Biochemist: The target is an acyl carrier protein from Alphaproteobacteria, with this sequence: MSCNCIIEFNAAAYIRDRLCATVKHCLGIRVSEVKLGHRLIEDLHCDSIDHVEIAMAIEDRFGIAITDDEAARCSTVADYADLIGDKLKAAFPAAGGAQCAAS

The starting minibinder is: SEEEIQYLLELFEDVLQGRDVPKPLLRFMKEHREIAGPVLGKMKELRNRFRAVPEGERPRAIREHKAELRVFISEVERRNQ

Backbone model:
Amino acid sequence: MSCNCIIEFNAAAYIRDRLCATVKHCLGIRVSEVKLGHRLIEDLHCDSIDHVEIAMAIEDRFGIAITDDEAARCSTVADYADLIGDKLKAAFPAAGGAQCAAS
Amino acid sequence: SEEEIQYLLELFEDVLQGRDVPKPLLRFMKEHREIAGPVLGKMKELRNRFRAVPEGERPRAIREHKAELRVFISEVERRNQ
Repeated sequence: MSCNCIIEFNAAAYIRDRLCATVKHCLGIRVSEVKLGHRLIEDLHCDSIDHVEIAMAIEDRFGIAITDDEAARCSTVADYADLIGDKLKAAFPAAGGAQCAAS
Repeated sequence: SEEEIQYLLELFEDVLQGRDVPKPLLRFMKEHREIAGPVLGKMKELRNRFRAVPEGERPRAIREHKAELRVFISEVERRNQ
């Protein structure tokens, strides 16, 4: 049985939960919770150091690559969720990911 | 390299002064991924201490924090040699 699982069905919930946990970990006690609707600057008070840390943590957590241009276009946590979804769809059809995303 | 360290210190100063520089900073850290984790952690520590600095003392604090960051980066690079 291949670990090439059905990703697109549960991708949104999987991405949301892992993404929000990743951002929460990066910001620590500065925030009580992270939600998709949160704006990185206005709601989470991220500066450029925070943003870079988050982007690189996302790359490591999801096994994807995020360019500086792509990161700069993400203003909300939801923007990152969309970017991650696009990246995972591109990565799994062509190459094995670091994880089986079966839900 | 010393030129790259100086560039990073200038980006760090930009962040301390409230300027938004996520693209060049991310590009730099992806180019130096082996040291990025420790360096970003140190930058966060220094940034957090800087937020408590009274406005009149900020120019001096910027110089001191950049010097501290430079020493830290040099030590991390030495260990990775």

Structural biologist: All structures and binding effects here are computed predictions, not experimental measurements.

Biochemist: Does N48D weaken the starting design's predicted binding?

Structural biologist: No, it is predicted to be about equivalent. Neither asparagine nor aspartate at this spot in binder helix 3 makes steady contact with the target, although binder Lys44 gains contact with target Ile49. The starting design remains the current lead.

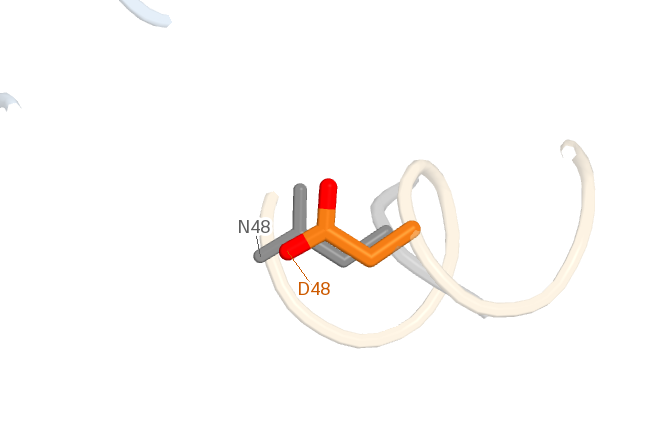
N48D, with no target residue near enough to draw; close-ups show the old side chain in gray, the new in orange and target residues in blue. Throughout, dashed lines are the polar contacts of just the one model drawn; some don't hold up in repeat predictions, and the text doesn't count them.

Biochemist: True or false: L25A weakens predicted binding.

Structural biologist: True, modelled binding weakens. Leu25 in binder helix 2 rests against target Ser48, Ile49 and Val52. Alanine loses that packing, and the backbone of binder residues 25 to 27 hydrogen-bonds to target Asp68. Binder Phe12 also leaves target Ile49, suggesting that the interface shifts without the leucine.

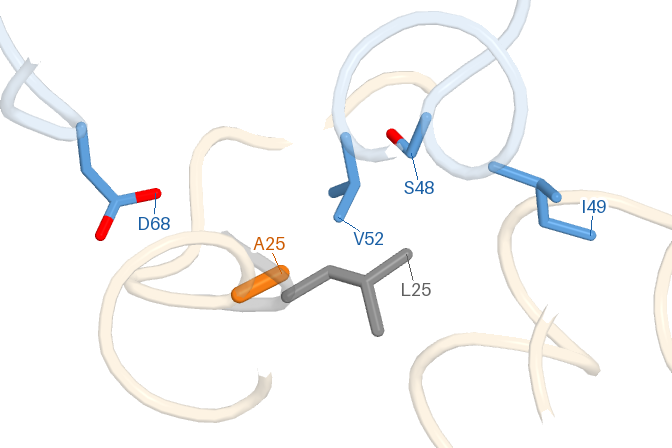
L25A with target Ser48, Ile49, Val52 and Asp68.

Biochemist: Up, down or flat: where does L26Y take predicted binding?

Structural biologist: Flat, in the prediction. Tyrosine in binder helix 2 keeps leucine's contacts with target Val52, Ala55, Met56 and Asp68. It also reaches target Ile66 and Thr67, hydrogen-bonding to Glu59 and the Ile66 backbone. Those bonds may only repay the cost of displacing water, and leucine stays.

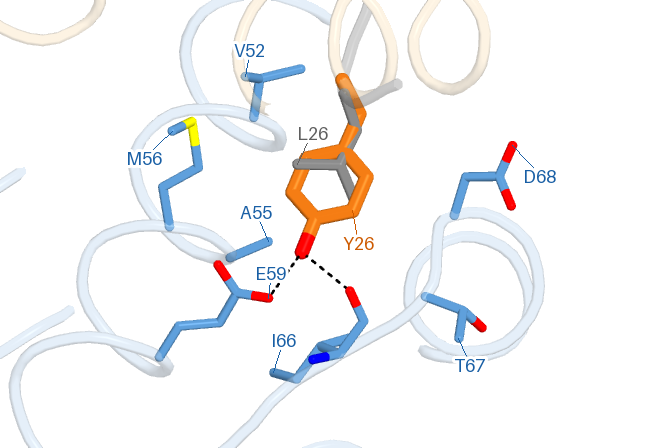
L26Y with target Val52, Ala55, Met56, Glu59, Ile66, Thr67 and Asp68.

Biochemist: Is the L40F variant expected to bind more tightly or more loosely than the current lead?

Structural biologist: Neither; it is expected to bind about as well. Phenylalanine in binder helix 3 still meets target Val52 and Glu53 and adds Met56, but binder Ala36 loses touch with that methionine. Gains and losses across the interface appear to cancel.

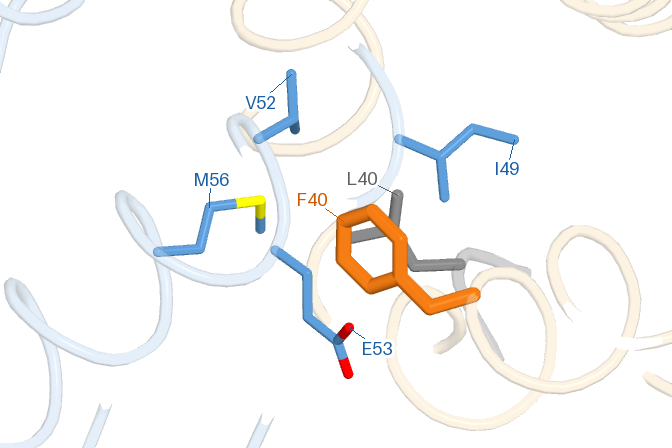
L40F with target Ile49, Val52, Glu53 and Met56.

Biochemist: I wonder whether F12Y makes for a weaker predicted binder.

Structural biologist: Not weaker, just comparable in the model. Either ring in binder helix 1 lies against target Ile49, and the added hydroxyl finds no partner on the target. Phenylalanine stays.

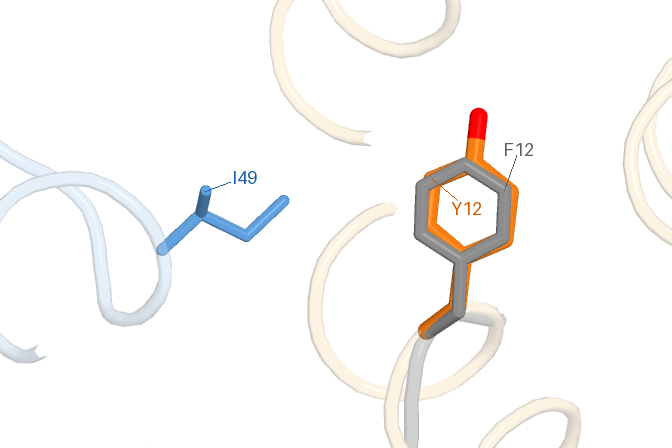
F12Y with target Ile49.

Biochemist: True or false: R33E lowers computed affinity.

Structural biologist: False; computed affinity barely shifts. Arg33 in binder helix 3 leans on target Met56 and forms salt bridges with Glu59 and Asp60. Glutamate loses both bridges and only grazes the methionine, so these charge pairs seem dispensable. With nothing gained, the current lead keeps arginine.

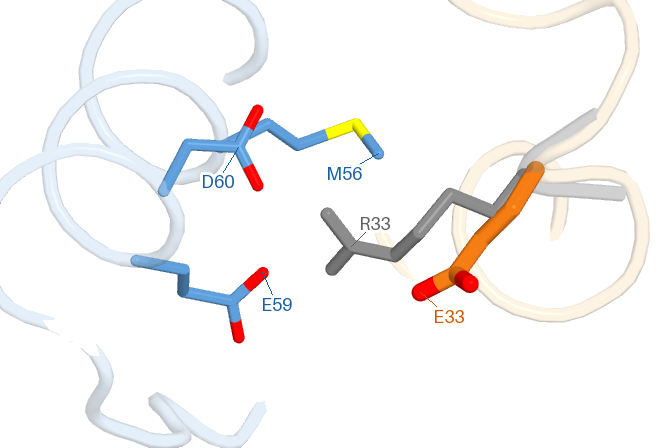
R33E with target Met56, Glu59 and Asp60.

Biochemist: Is predicted binding up, down or flat with A36Y?

Structural biologist: Down, by prediction. The small Ala36 in binder helix 3 sits against target Met56, whereas tyrosine finds no lasting contact. Binder Phe12 loses target Ile49, and binder Val21 and Pro22 lose target Ser48. The ring probably does not fit and displaces the binder.

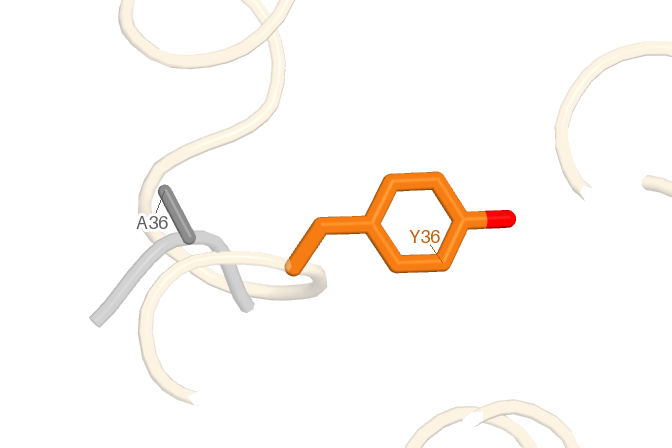
A36Y, with the old binder overlaid on the new pose and no target residue near enough to draw.

Biochemist: Does K30R give tighter or looser modelled binding?

Structural biologist: Looser, as modelled. Both side chains in binder helix 2 form a salt bridge with target Glu59 and a hydrogen bond to the Ile66 backbone. Elsewhere, binder Val15 loses target Asp47 while binder Lys44 gains target Ile49. These small differences do not readily explain the decline.

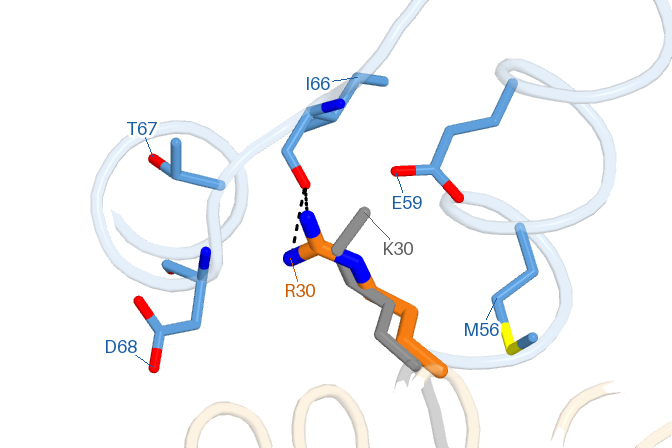
K30R with target Met56, Glu59, Ile66, Thr67 and Asp68.

Biochemist: Would K44E be predicted to weaken binding?

Structural biologist: No, predicted binding is stronger, in fact. Lys44 in binder helix 3 pairs with target Glu53 and hydrogen-bonds to the Cys26 backbone. Glutamate gives up both and sits near the like charges of target Asp50 and Glu53, so the local chemistry does not explain the gain. New contacts of binder Pro22 with target His51 and binder Arg27 with target Asp68 may contribute. This variant becomes the current lead.

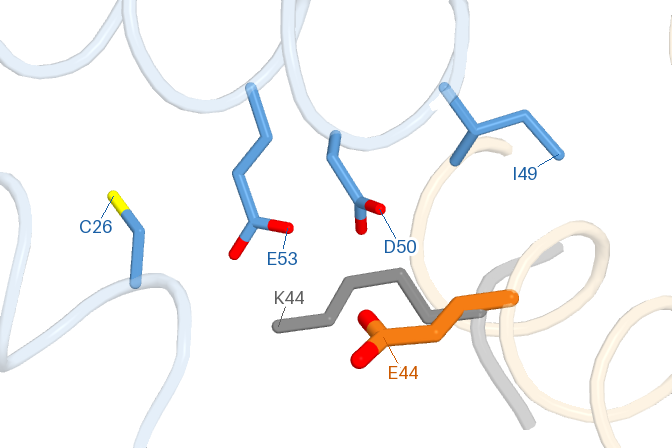
K44E with target Cys26, Ile49, Asp50 and Glu53.

Biochemist: True or false: adding R47H weakens predicted binding.

Structural biologist: True, it is predicted to be far weaker. Arg47 in binder helix 3 bridges target Asp47 and Asp50, despite the positive target Arg30 nearby. Histidine still touches target Ile49 and hydrogen-bonds to Asp47, but it is shorter and mostly uncharged. Losing both salt bridges likely outweighs a new one between binder Glu44 and target Arg30.

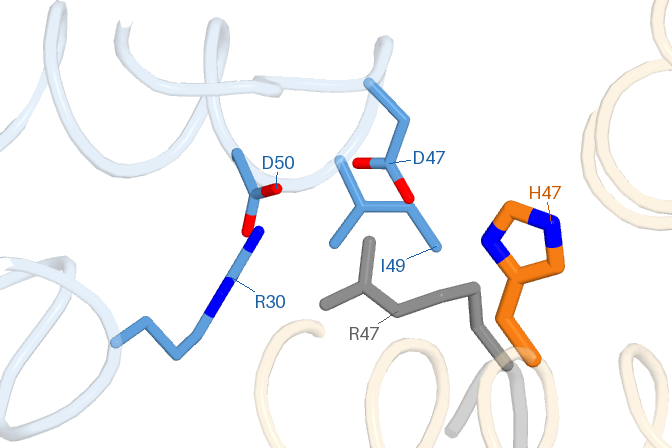
R47H with target Arg30, Asp47, Ile49 and Asp50.

Biochemist: Up, down or flat for computed binding with D20Q?

Structural biologist: Computed binding is flat. This binder loop position hydrogen-bonds to target Ser48 with either residue, so the charge appears unnecessary. The longer glutamine also reaches target Ile41 without evident benefit, and aspartate stays.

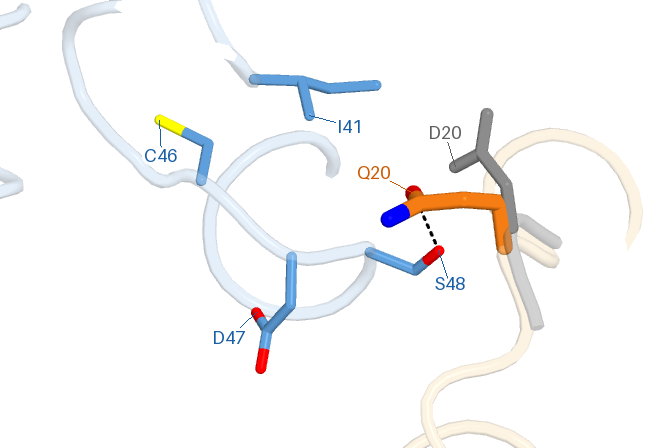
D20Q with target Ile41, Cys46, Asp47 and Ser48.

Biochemist: Should I expect R33F to bind more tightly or more loosely than the current lead?

Structural biologist: Far more loosely, by prediction. Phenylalanine cannot reproduce binder Arg33's salt bridges to target Glu59 and Asp60, but glutamate loses those too and is tolerated. The trouble may therefore be a rigid, hydrophobic ring beside this acidic patch. No reliable binding arrangement emerges, so the new contacts are unknown.

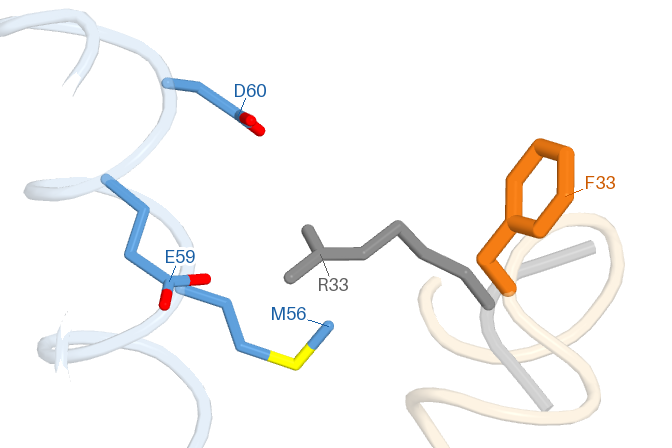
R33F overlaid on the earlier design's pose, with target Met56, Glu59 and Asp60.

Biochemist: Does F12R+D20L+L25K+E44Y make a weaker binder in the model?

Structural biologist: Yes, a much weaker predicted binder, with no dependable placement on the target. In the current lead, binder Phe12 and Leu25 cover target Ile49, binder Asp20 bonds to target Ser48, and binder Glu44 lies near target Asp50 and Glu53. Putting two charges against a hydrophobic patch and removing a hydrogen bond could both hurt, but no single mutation can be blamed.

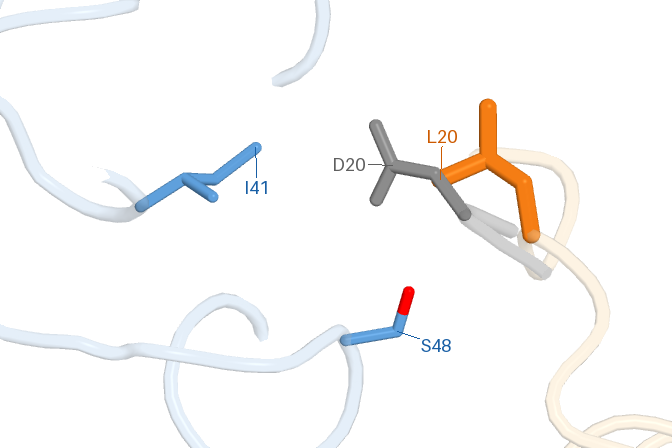
D20L overlaid on the earlier design's pose, with target Ile41 and Ser48.

Biochemist: True or false: L25V reduces predicted affinity.

Structural biologist: True, predicted affinity falls sharply. Valine keeps target Val52 but loses Ser48 and Ile49. As with alanine, the backbone of binder helix 2 bonds to target Asp68, and binder Phe12 leaves target Ile49. Being hydrophobic seems insufficient without leucine's reach, and valine's branching near the backbone also suits helices less well.

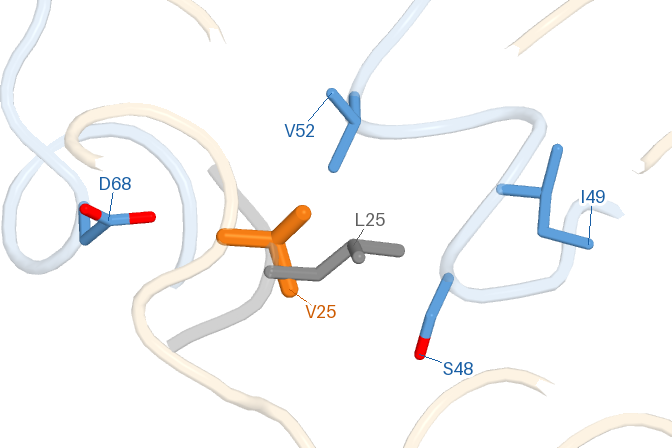
L25V with target Ser48, Ile49, Val52 and Asp68.

Biochemist: Does M43N send modelled binding up, down or leave it flat?

Structural biologist: Far down, in the model. Met43 in binder helix 3 is part of the hydrophobic cluster around target Ile49. Short, polar asparagine would plausibly disrupt it, though the variant's position is too uncertain to assign contacts.

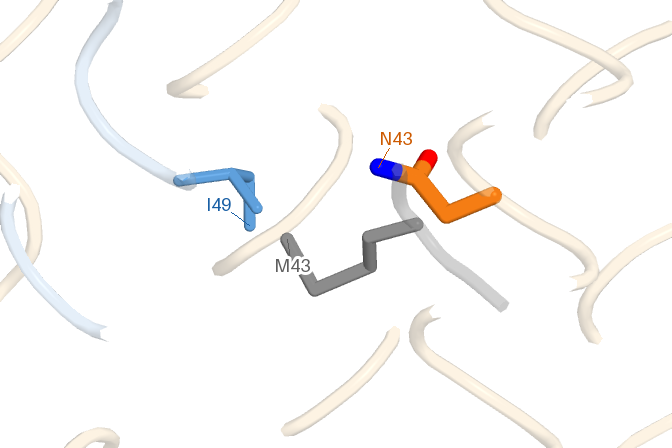
M43N with target Ile49.

Biochemist: With P22L, is predicted binding tighter or looser?

Structural biologist: Tighter than the current lead's, by prediction. Pro22 at the start of binder helix 2 touches target Ser48 and His51. Leucine keeps target His51, extends to Val52, Ala71 and Ala72, and makes a backbone hydrogen bond to Ser48. Broader hydrophobic coverage and a backbone NH, which proline lacks, may both help. P22L joins K44E in the current lead.

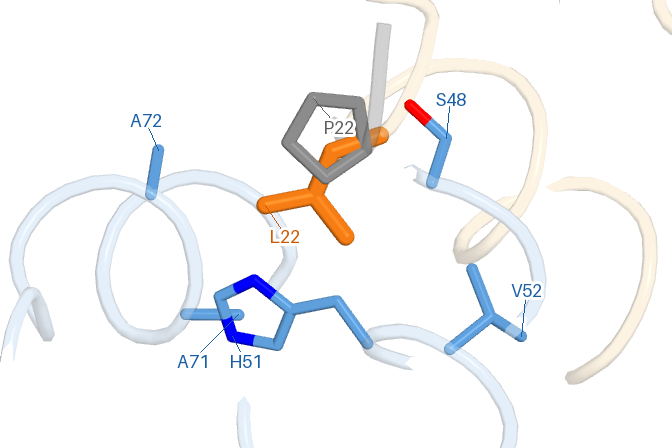
P22L with target Ser48, His51, Val52, Ala71 and Ala72.

Biochemist: I wonder whether R19K+D20Y+R33K+R51H weakens computed binding.

Structural biologist: Yes, computed binding is weaker. In the binder's loop, position 19 only brushes target Ser48 either way, while Tyr20 gains target Ile41 and a hydrogen bond to His51. In helix 3, binder Lys33 loses the bridges to target Glu59 and Asp60, and binder His51 has no stable contact where arginine lay near target Arg30. The individual effects cannot be separated.

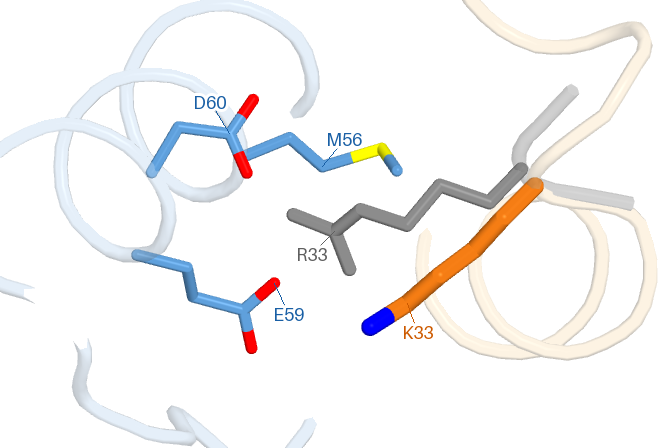
R33K with target Met56, Glu59 and Asp60.

Biochemist: True or false: V15N+L25Y+R33H+R47H weakens predicted binding.

Structural biologist: True, the predicted loss is large, and no trustworthy complex emerges. The mutations replace binder Val15 and Leu25, which contact target Ile49, and two arginines that pair with target acids. R47H alone is very damaging in an earlier lead and may contribute here, but the other three could as well.

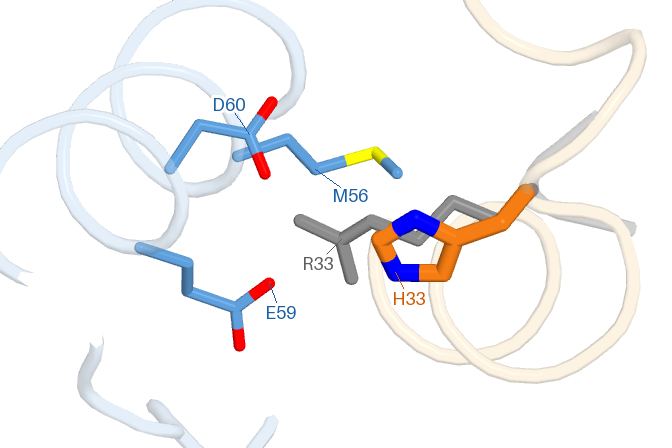
R33H overlaid on the earlier design's pose, with target Met56, Glu59 and Asp60.

Biochemist: Up, down or flat: what is predicted for E3P+E4D+E44K+R58K?

Structural biologist: Predicted binding goes up. Binder positions 3 and 4 in helix 1 and 58 in helix 4 have no steady target contact before or after. Restored Lys44 replaces like-charge neighbors with a salt bridge to target Glu53, a hydrogen bond to the Cys26 backbone and packing against Ile49. Binder Val15 and Arg51 also regain target Asp47. That looks favorable, yet the reverse mutation improves the starting design, so lysine cannot take the credit alone. All four mutations are kept.

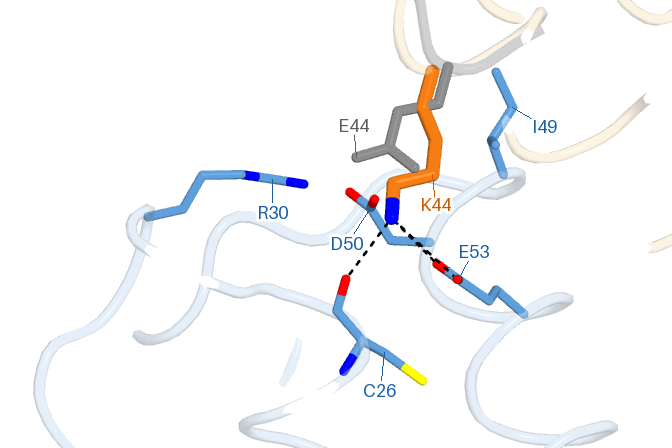
E44K with target Cys26, Arg30, Ile49, Asp50 and Glu53.

Biochemist: Which design is best overall?

Structural biologist: That variant, which is E3P+E4D+P22L+R58K relative to the start, with lysine back at 44. It is predicted to bind far better than the starting design, and its interface is modelled with confidence. Its sequence is: SEPDIQYLLELFEDVLQGRDVLKPLLRFMKEHREIAGPVLGKMKELRNRFRAVPEGEKPRAIREHKAELRVFISEVERRNQ

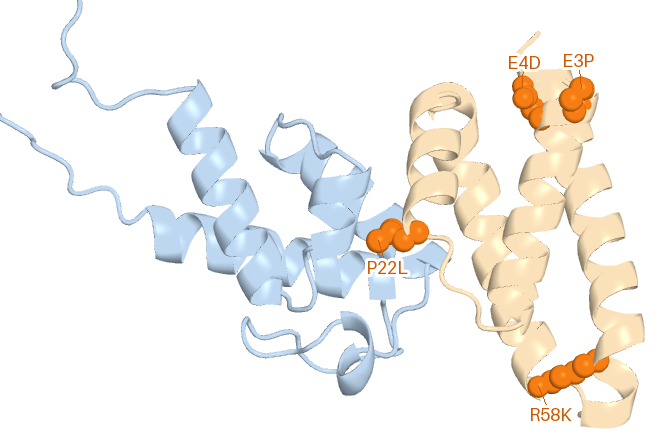
The final complex, with the target pale blue, the binder pale orange and side chains that differ from the start as orange spheres.

Biochemist: What does this target want from a binder?

Structural biologist: The predictions favor hydrophobic cover for the target helix bearing Ile49, Val52 and Met56. Binder Phe12, Val15, Leu25 and Met43 surround the isoleucine, while binder Leu26, Met29, Ala36 and Leu40 cover the other two. Fit matters: leucine is preferred at 25, methionine at 43 and a small residue at 36. Leucine at 22 extends the coverage to target Ala71 and Ala72 and offers a backbone hydrogen bond to Ser48.

Around that patch the target is mostly acidic, and the predictions favor particular side chains more than positive charge in general. The clearest case is binder Arg47, which reaches target Asp47 and Asp50. At binder position 30, lysine does better than arginine, while 33 accepts arginine or glutamate and the best charge at 44 is unsettled.

The predictions argue against shortening binder Leu25, putting a short polar residue at 43, adding a bulky ring at 33 or 36, or replacing Arg47 with histidine. Larger residues at binder positions 20, 26 and 40 can reach more of the target without improving predicted binding, so extra contacts alone are a poor reason to keep a mutation.